Side-chain recognition between a nanobody and HesB

The starting design is a 126-residue nanobody modelled against the Fe-S cluster assembly protein HesB from Paenibacillaceae.

Target sequence: MDFKMISKNAQYAAEDVLKSHIETAYRAAVGDDACEVSIASAIFDKDGVSFKAIALIFDQGGTIDFTGLIDFDLNVMLLLPEG

Starting nanobody sequence: EVQLQASGGGLVQAGGSLRLSCAASGRTSGTIAAAWFRQAPGKEREFVTAIIFKGGVTSYTDSVKGRFTISRDNAKNTVYLEMNSLKPEDTAVYYCATLEYSGGIYVVRKSTMDYWGQGTQVTVSS

Structure prediction before any mutation:
Amino acid sequence: MDFKMISKNAQYAAEDVLKSHIETAYRAAVGDDACEVSIASAIFDKDGVSFKAIALIFDQGGTIDFTGLIDFDLNVMLLLPEG
Amino acid sequence: EVQLQASGGGLVQAGGSLRLSCAASGRTSGTIAAAWFRQAPGKEREFVTAIIFKGGVTSYTDSVKGRFTISRDNAKNTVYLEMNSLKPEDTAVYYCATLEYSGGIYVVRKSTMDYWGQGTQVTVSS
Repeated sequence: MDFKMISKNAQYAAEDVLKSHIETAYRAAVGDDACEVSIASAIFDKDGVSFKAIALIFDQGGTIDFTGLIDFDLNVMLLLPEG
Repeated sequence: EVQLQASGGGLVQAGGSLRLSCAASGRTSGTIAAAWFRQAPGKEREFVTAIIFKGGVTSYTDSVKGRFTISRDNAKNTVYLEMNSLKPEDTAVYYCATLEYSGGIYVVRKSTMDYWGQGTQVTVSS
């Protein structure tokens, strides 16, 4: 098995887990399931994963940029724009 | 429970600077984030900036980006707002607020903050 291939698969799995947790938290926080969240950037450190993310809003269109942190206990802390 | 004391407000000329302090006392070990809000006469209280204590993740409302800086001193249980290049439209009562651990998902918004300070007046003259 190629070491490079193993590393890439691990990266995809980690990104999927982060996306799922951030998206679930965003949807719960705004009370709207009609959106999809993508991760723009993520920084892993001792306290967890600091992220920048983008919510694509299906019904109204447009995007919302936001940032936050997910810690290693999977608590998701969101800093959402006020509009 | 947590008690918050905001201070450092005053009268300043446009272009000037102020540093606000928000000192926390009581059971502060459960606090995960802090924020500054402000309320100008005749307006609703609005978000200015926030910090998540883990990771030091910050966010700023657009009108203050590059001029205001939020920071925290863990040892003193104090959150600061450094305000530079002040404008008359920054005139408001500034409130600090904190968010406590409750498990799962946390959002920093006016409606979700657990504790509020009494506010400190900032007046910027032209």

Numbering runs sequentially along each chain and follows no antibody scheme. All structures and outcomes here come from computation, with no assay behind them.

The binder's CDR3 lies along the target like an added strand, with G104, Y106 and V108 forming backbone hydrogen bonds to target V76 and L78. Binder I105 and V107 reach target helix residues A25 and A29, respectively. In CDR2, I52, V57 and S59 cover a largely nonpolar patch that includes target G68, L69, M77 and L79, while K54 forms a salt bridge with target D71. Each design is compared with the template, the best design up to that point.

1. The first mutation is G to F at position 55 in CDR2, where the glycine backbone hydrogen-bonds to target D47. The design is predicted to bind worse. F55 lies against target D45, D47, G48, V49 and L69, and binder K54 and Y101 gain hydrogen bonds, but the glycine's bond is gone and binder I52, K54 and V57 each lose a packing contact. The ring probably unsettles a loop that fits closely around glycine.

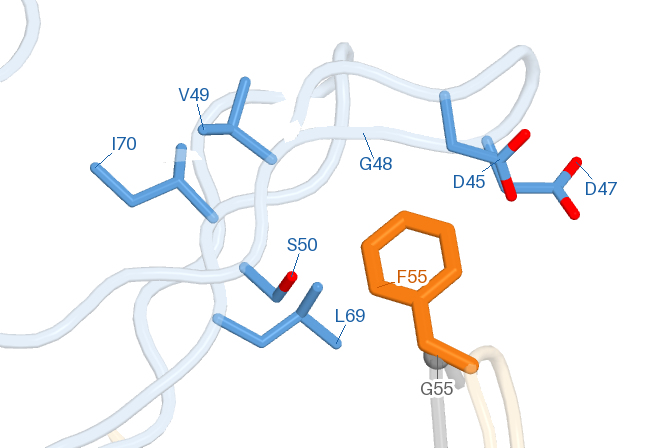
G to F at position 55 near target D45, D47, V49 and L69, with the old side chain gray, the new one orange and target residues blue. In every panel, a dashed line is a polar contact in that particular model; some don't hold up in repeat predictions, and the text doesn't count them.

2. Binder I105, in CDR3, rests against target A25, and this design changes I to R at position 105. Predicted binding is about the same. Arginine still touches A25, perhaps because its hydrocarbon stem can stand in for isoleucine.

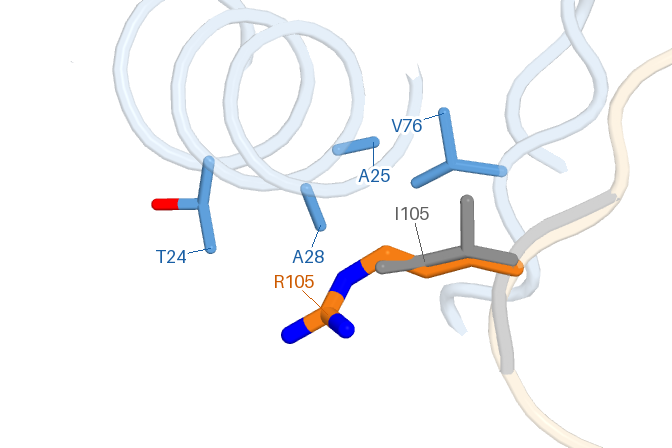
I to R at position 105, with target T24, A25, A28 and V76.

3. The mutation R to M at position 109 replaces a CDR3 residue that only grazes target A29, V30, L80 and E82. It is computed to be unfavorable. Methionine finds no lasting contact, and binder I32 and I52 lose their packing on target M77 and L69. Arginine may help seat the binder through attraction to the acidic end of the target chain, near E82.

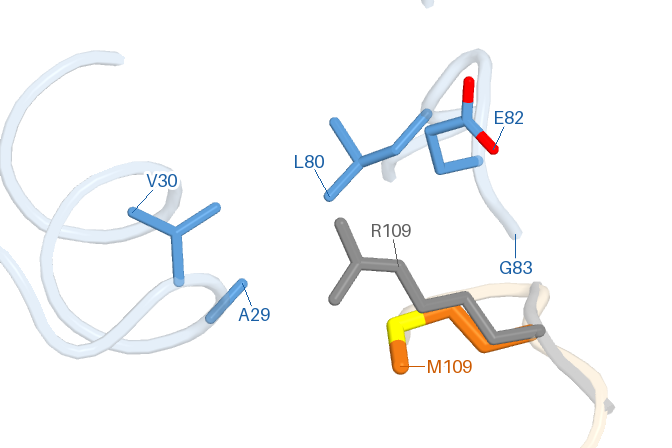
R to M at position 109, with target A29, V30, L80 and E82.

4. Binder Y106 packs against target N75 and M77 while its backbone pairs with V76 and L78. Changing Y to R at position 106 leaves predicted binding essentially level. The packing disappears but the backbone bonds survive, suggesting that strand pairing matters more here than the aromatic ring.

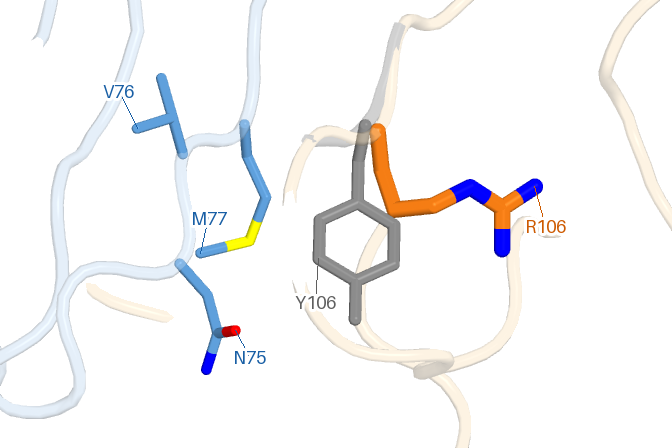
Y to R at position 106, with target N75, V76 and M77.

5. Next comes I to V at position 105, shortening the side chain that touches target A25. The mutation is computed to be neutral. Valine keeps that contact, so isoleucine's extra carbon appears dispensable.

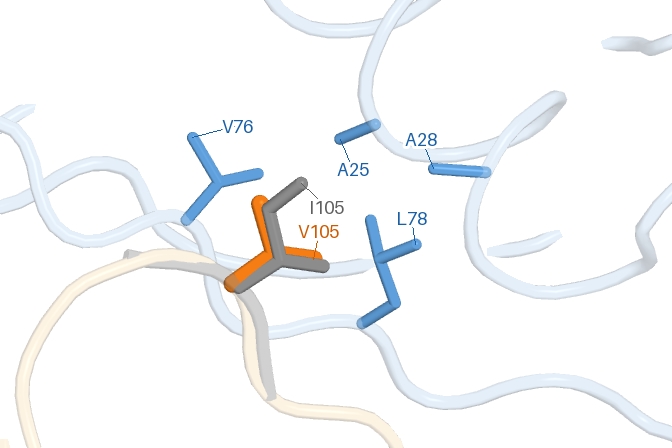
I to V at position 105, with target A25, A28, V76 and L78.

6. The mutation I to A at position 105 cuts the same side chain, next to target A25, down to a methyl group. The design is predicted to bind about as well as the template. Alanine only brushes target A25 and V76, which implies that packing from this position contributes little.

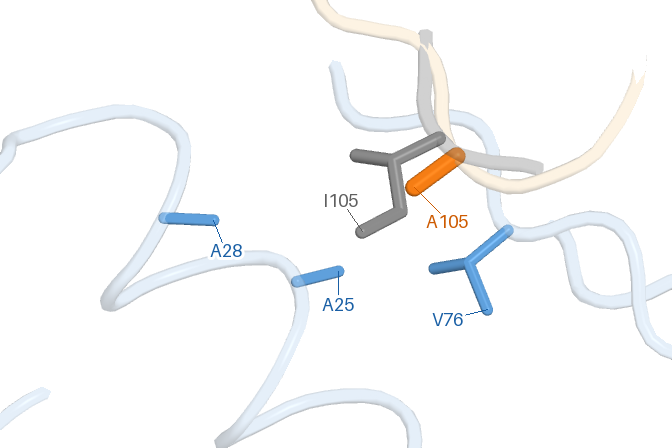
I to A at position 105, with target A25, A28 and V76.

7. Binder Y101, in CDR3, makes only glancing contact with target N75. With Y to F at position 101, predicted binding hardly changes. Phenylalanine sits just as lightly against N75, and the missing hydroxyl seems to have had no important role.

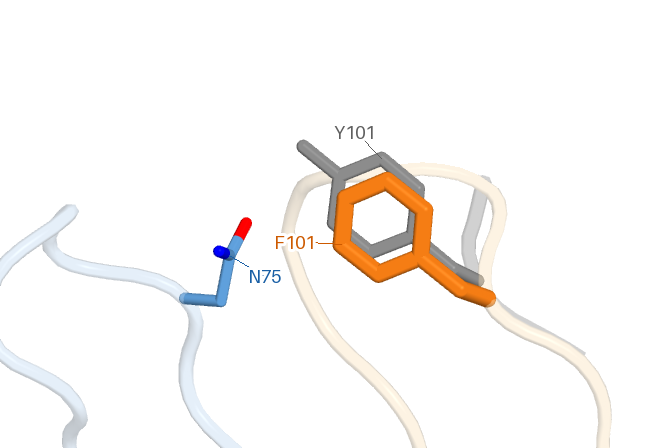
Y to F at position 101, with target N75.

8. The mutation K to Q at position 110 removes a positive charge from a CDR3 residue that skims target E82. Its computed effect is negligible. Glutamine is similarly peripheral, so an opposite charge near E82 is evidently not useful from every position.

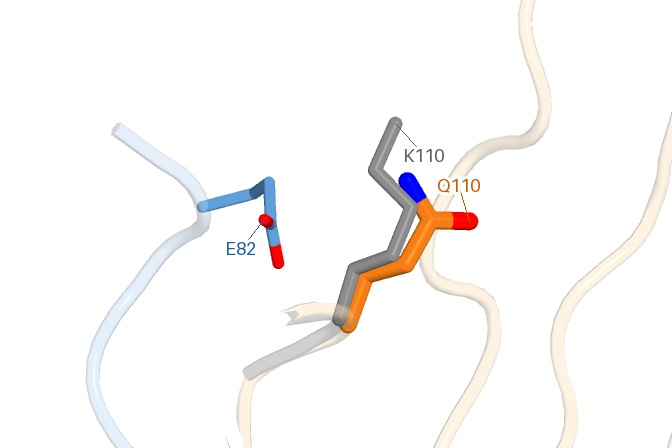
K to Q at position 110, with target E82.

9. This design carries R to I at position 109, where arginine lightly touches target A29, V30, L80 and E82. It is predicted to bind far worse. No reliable binding arrangement emerges, so there are no new contacts to interpret. Taken with methionine, the result suggests that a nonpolar side chain cannot replace this arginine.

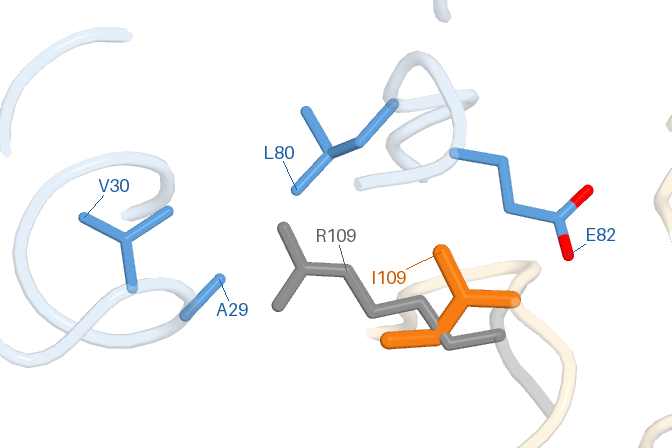
R to I at position 109, with target A29, V30, L80 and E82.

10. Three CDR3 mutations come together: Y to V at position 101, G to L at position 103 and V to T at position 107. Binder Y101 and G103 graze target N75, while V107 packs against target A29, L78 and L80. The combination is computed to be unfavorable, and the binder's placement becomes uncertain. A hydroxyl among nonpolar residues could be costly, as could losing a flexible glycine, but the effects cannot be separated.

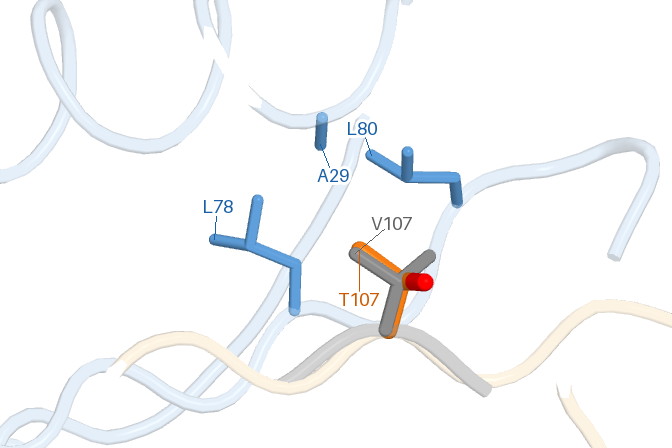
V to T at position 107, with target A29, L78 and L80.

11. The mutation I to L at position 105 moves the branch point of the side chain that contacts target A25. Predicted binding stays comparable. Leucine reaches target V76 and L78 as well as A25, while binder V57 loses contact with target S50 and binder G104 loses its bond to target N75. With R, V, A and L all tolerated, this position appears indifferent to considerable changes in size and charge.

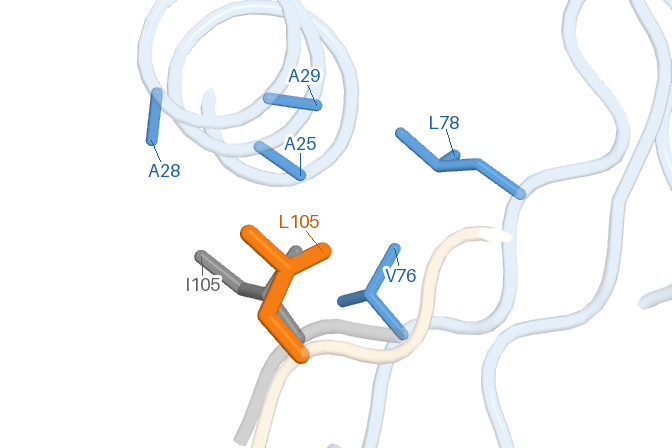
I to L at position 105, with target A25, V76 and L78.

12. In CDR1, binder I32 packs against target M77. The design with I to P at position 32 is predicted to bind better and becomes the template. Proline scarcely reaches M77, but binder R109 gains a hydrogen bond to the backbone of target P81. The local contacts do not explain the gain, which may come indirectly from a shift in how the loops sit.

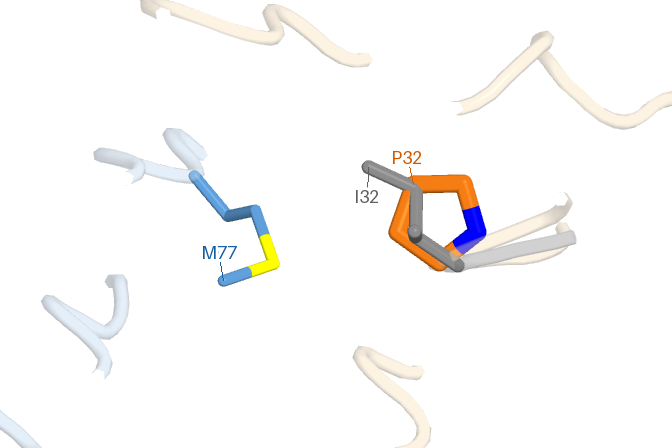
I to P at position 32, with target M77.

13. The mutation G to R at position 104 adds a side chain where the binder's backbone hydrogen-bonds to target N75 and V76. It is computed to be favorable, and the template now carries P32 and R104. Arginine keeps the V76 pairing and bonds to the backbone of target D73, although the N75 bond lapses and binder F47 leaves target E82. A long, positively charged donor plausibly suits this acidic loop and secures one end of the paired strand.

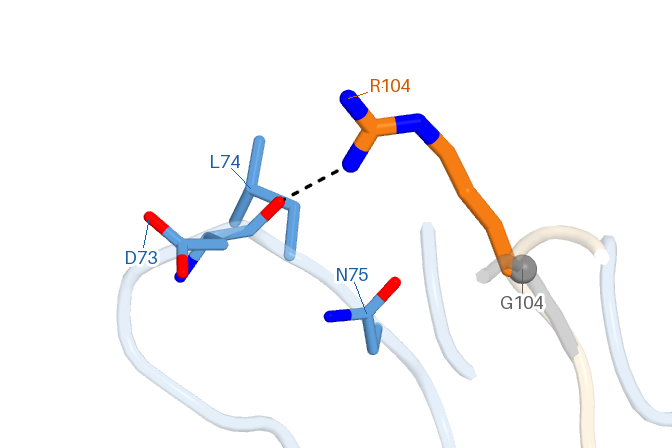
G to R at position 104, with target D73, L74 and N75.

14. This design combines K to R at position 54, R to W at position 104 and R to K at position 109. In the template, K54 touches target D47 and L69 and forms a salt bridge with D71, while R104 bonds to target D73 and V76. Binder R109 now packs against target L80 and E82 and bonds to the P81 backbone. The design is predicted to bind much worse. R54 preserves the lysine's contacts. W104 keeps the V76 pairing and packs on target H21, T24 and A25, but has no bond to D73. K109 merely grazes target E82, and binder K110 loses a backbone bond to that residue. Lost hydrogen bonds at both ends of the strand are a likely cause, though no single mutation can be blamed.

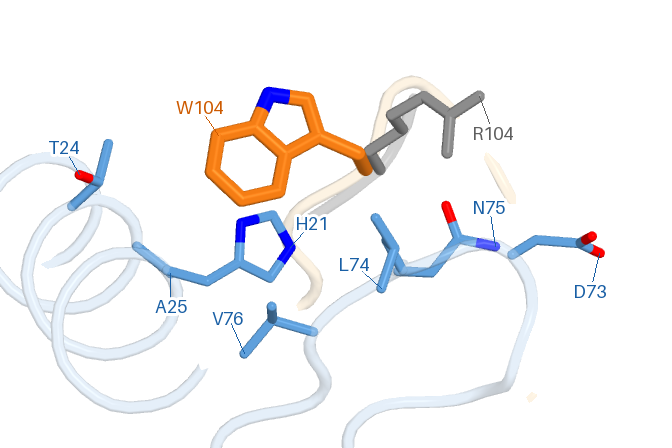
R to W at position 104, with target H21, T24, A25, D73 and V76.

15. The mutations here are P to I at position 32, R to K at position 104 and Y to N at position 106. Binder P32 lightly touches target M77, R104 bonds to target D73 and V76, and Y106 packs on target N75 and M77 while pairing with V76 and L78. Together they are computed to be favorable, and all three enter the template. I32 regains its packing on M77, and K104 keeps both of arginine's bonds. N106 retains the pairing and the M77 contact and adds a side-chain hydrogen bond to the V76 backbone, while binder R109 stops packing on target E82. The added bond may reinforce the strand, but the credit belongs to the combination.

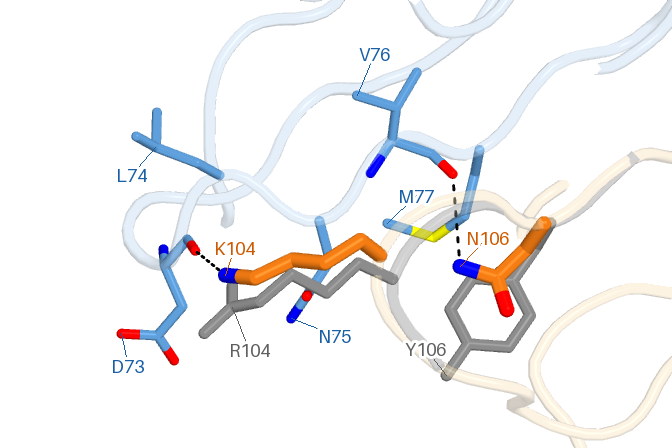
Y to N at position 106 and R to K at position 104, with target D73, N75, V76 and M77.

16. The mutation N to T at position 106 replaces the amide that bonds to target V76 and packs on M77. Predicted binding is worse. Threonine keeps only the backbone pairing with target V76 and L78. Arginine kept just that pairing without penalty when it replaced tyrosine in an earlier template, so the cost here probably reflects asparagine's extra hydrogen bond more than lost packing.

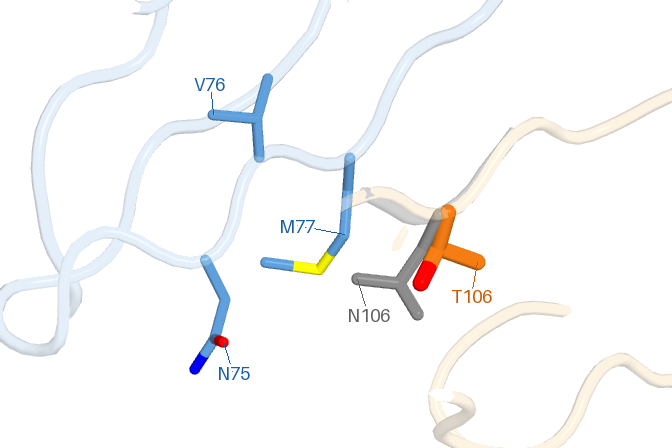
N to T at position 106, with target N75, V76 and M77.

The best design overall is design 15, which has a confidently modelled interface and is predicted to bind far better than the start. Because position 32 has returned to isoleucine, it differs from the starting nanobody only by G to K at position 104 and Y to N at position 106.

Final nanobody sequence: EVQLQASGGGLVQAGGSLRLSCAASGRTSGTIAAAWFRQAPGKEREFVTAIIFKGGVTSYTDSVKGRFTISRDNAKNTVYLEMNSLKPEDTAVYYCATLEYSGKINVVRKSTMDYWGQGTQVTVSS

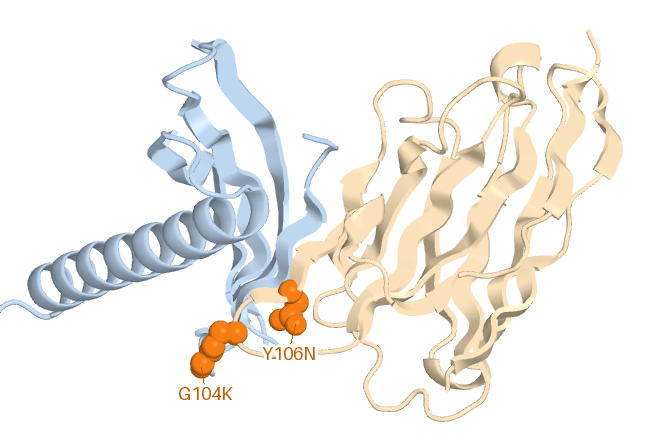
The final complex, with the target pale blue, the binder pale orange and the side chains that differ from the start as orange spheres.

On this target, the predictions favor a CDR3 whose backbone pairs with target V76, L78 and L80, held by hydrogen bonds at both ends. Binder position 104 suits a long basic side chain, K or R, that reaches the backbone of target D73. At the other end, binder position 109 favors arginine, which bonds to the backbone of target P81. Between them, binder position 106 does better with asparagine than with threonine.

The best model also keeps nonpolar binder residues I32, I52, V57, V107 and V108 against the surface formed by target A29, L69, M77, L79 and L80, along with the salt bridge from binder K54 to target D71. The individual worth of these contacts is largely untested. Binder position 105 is permissive, and positions 101 and 110 accept the conservative changes tried. The predictions argue against a bulky ring in place of binder G55, against nonpolar replacements for binder R109, and against trading the hydrogen bonds at the strand's ends for more packing.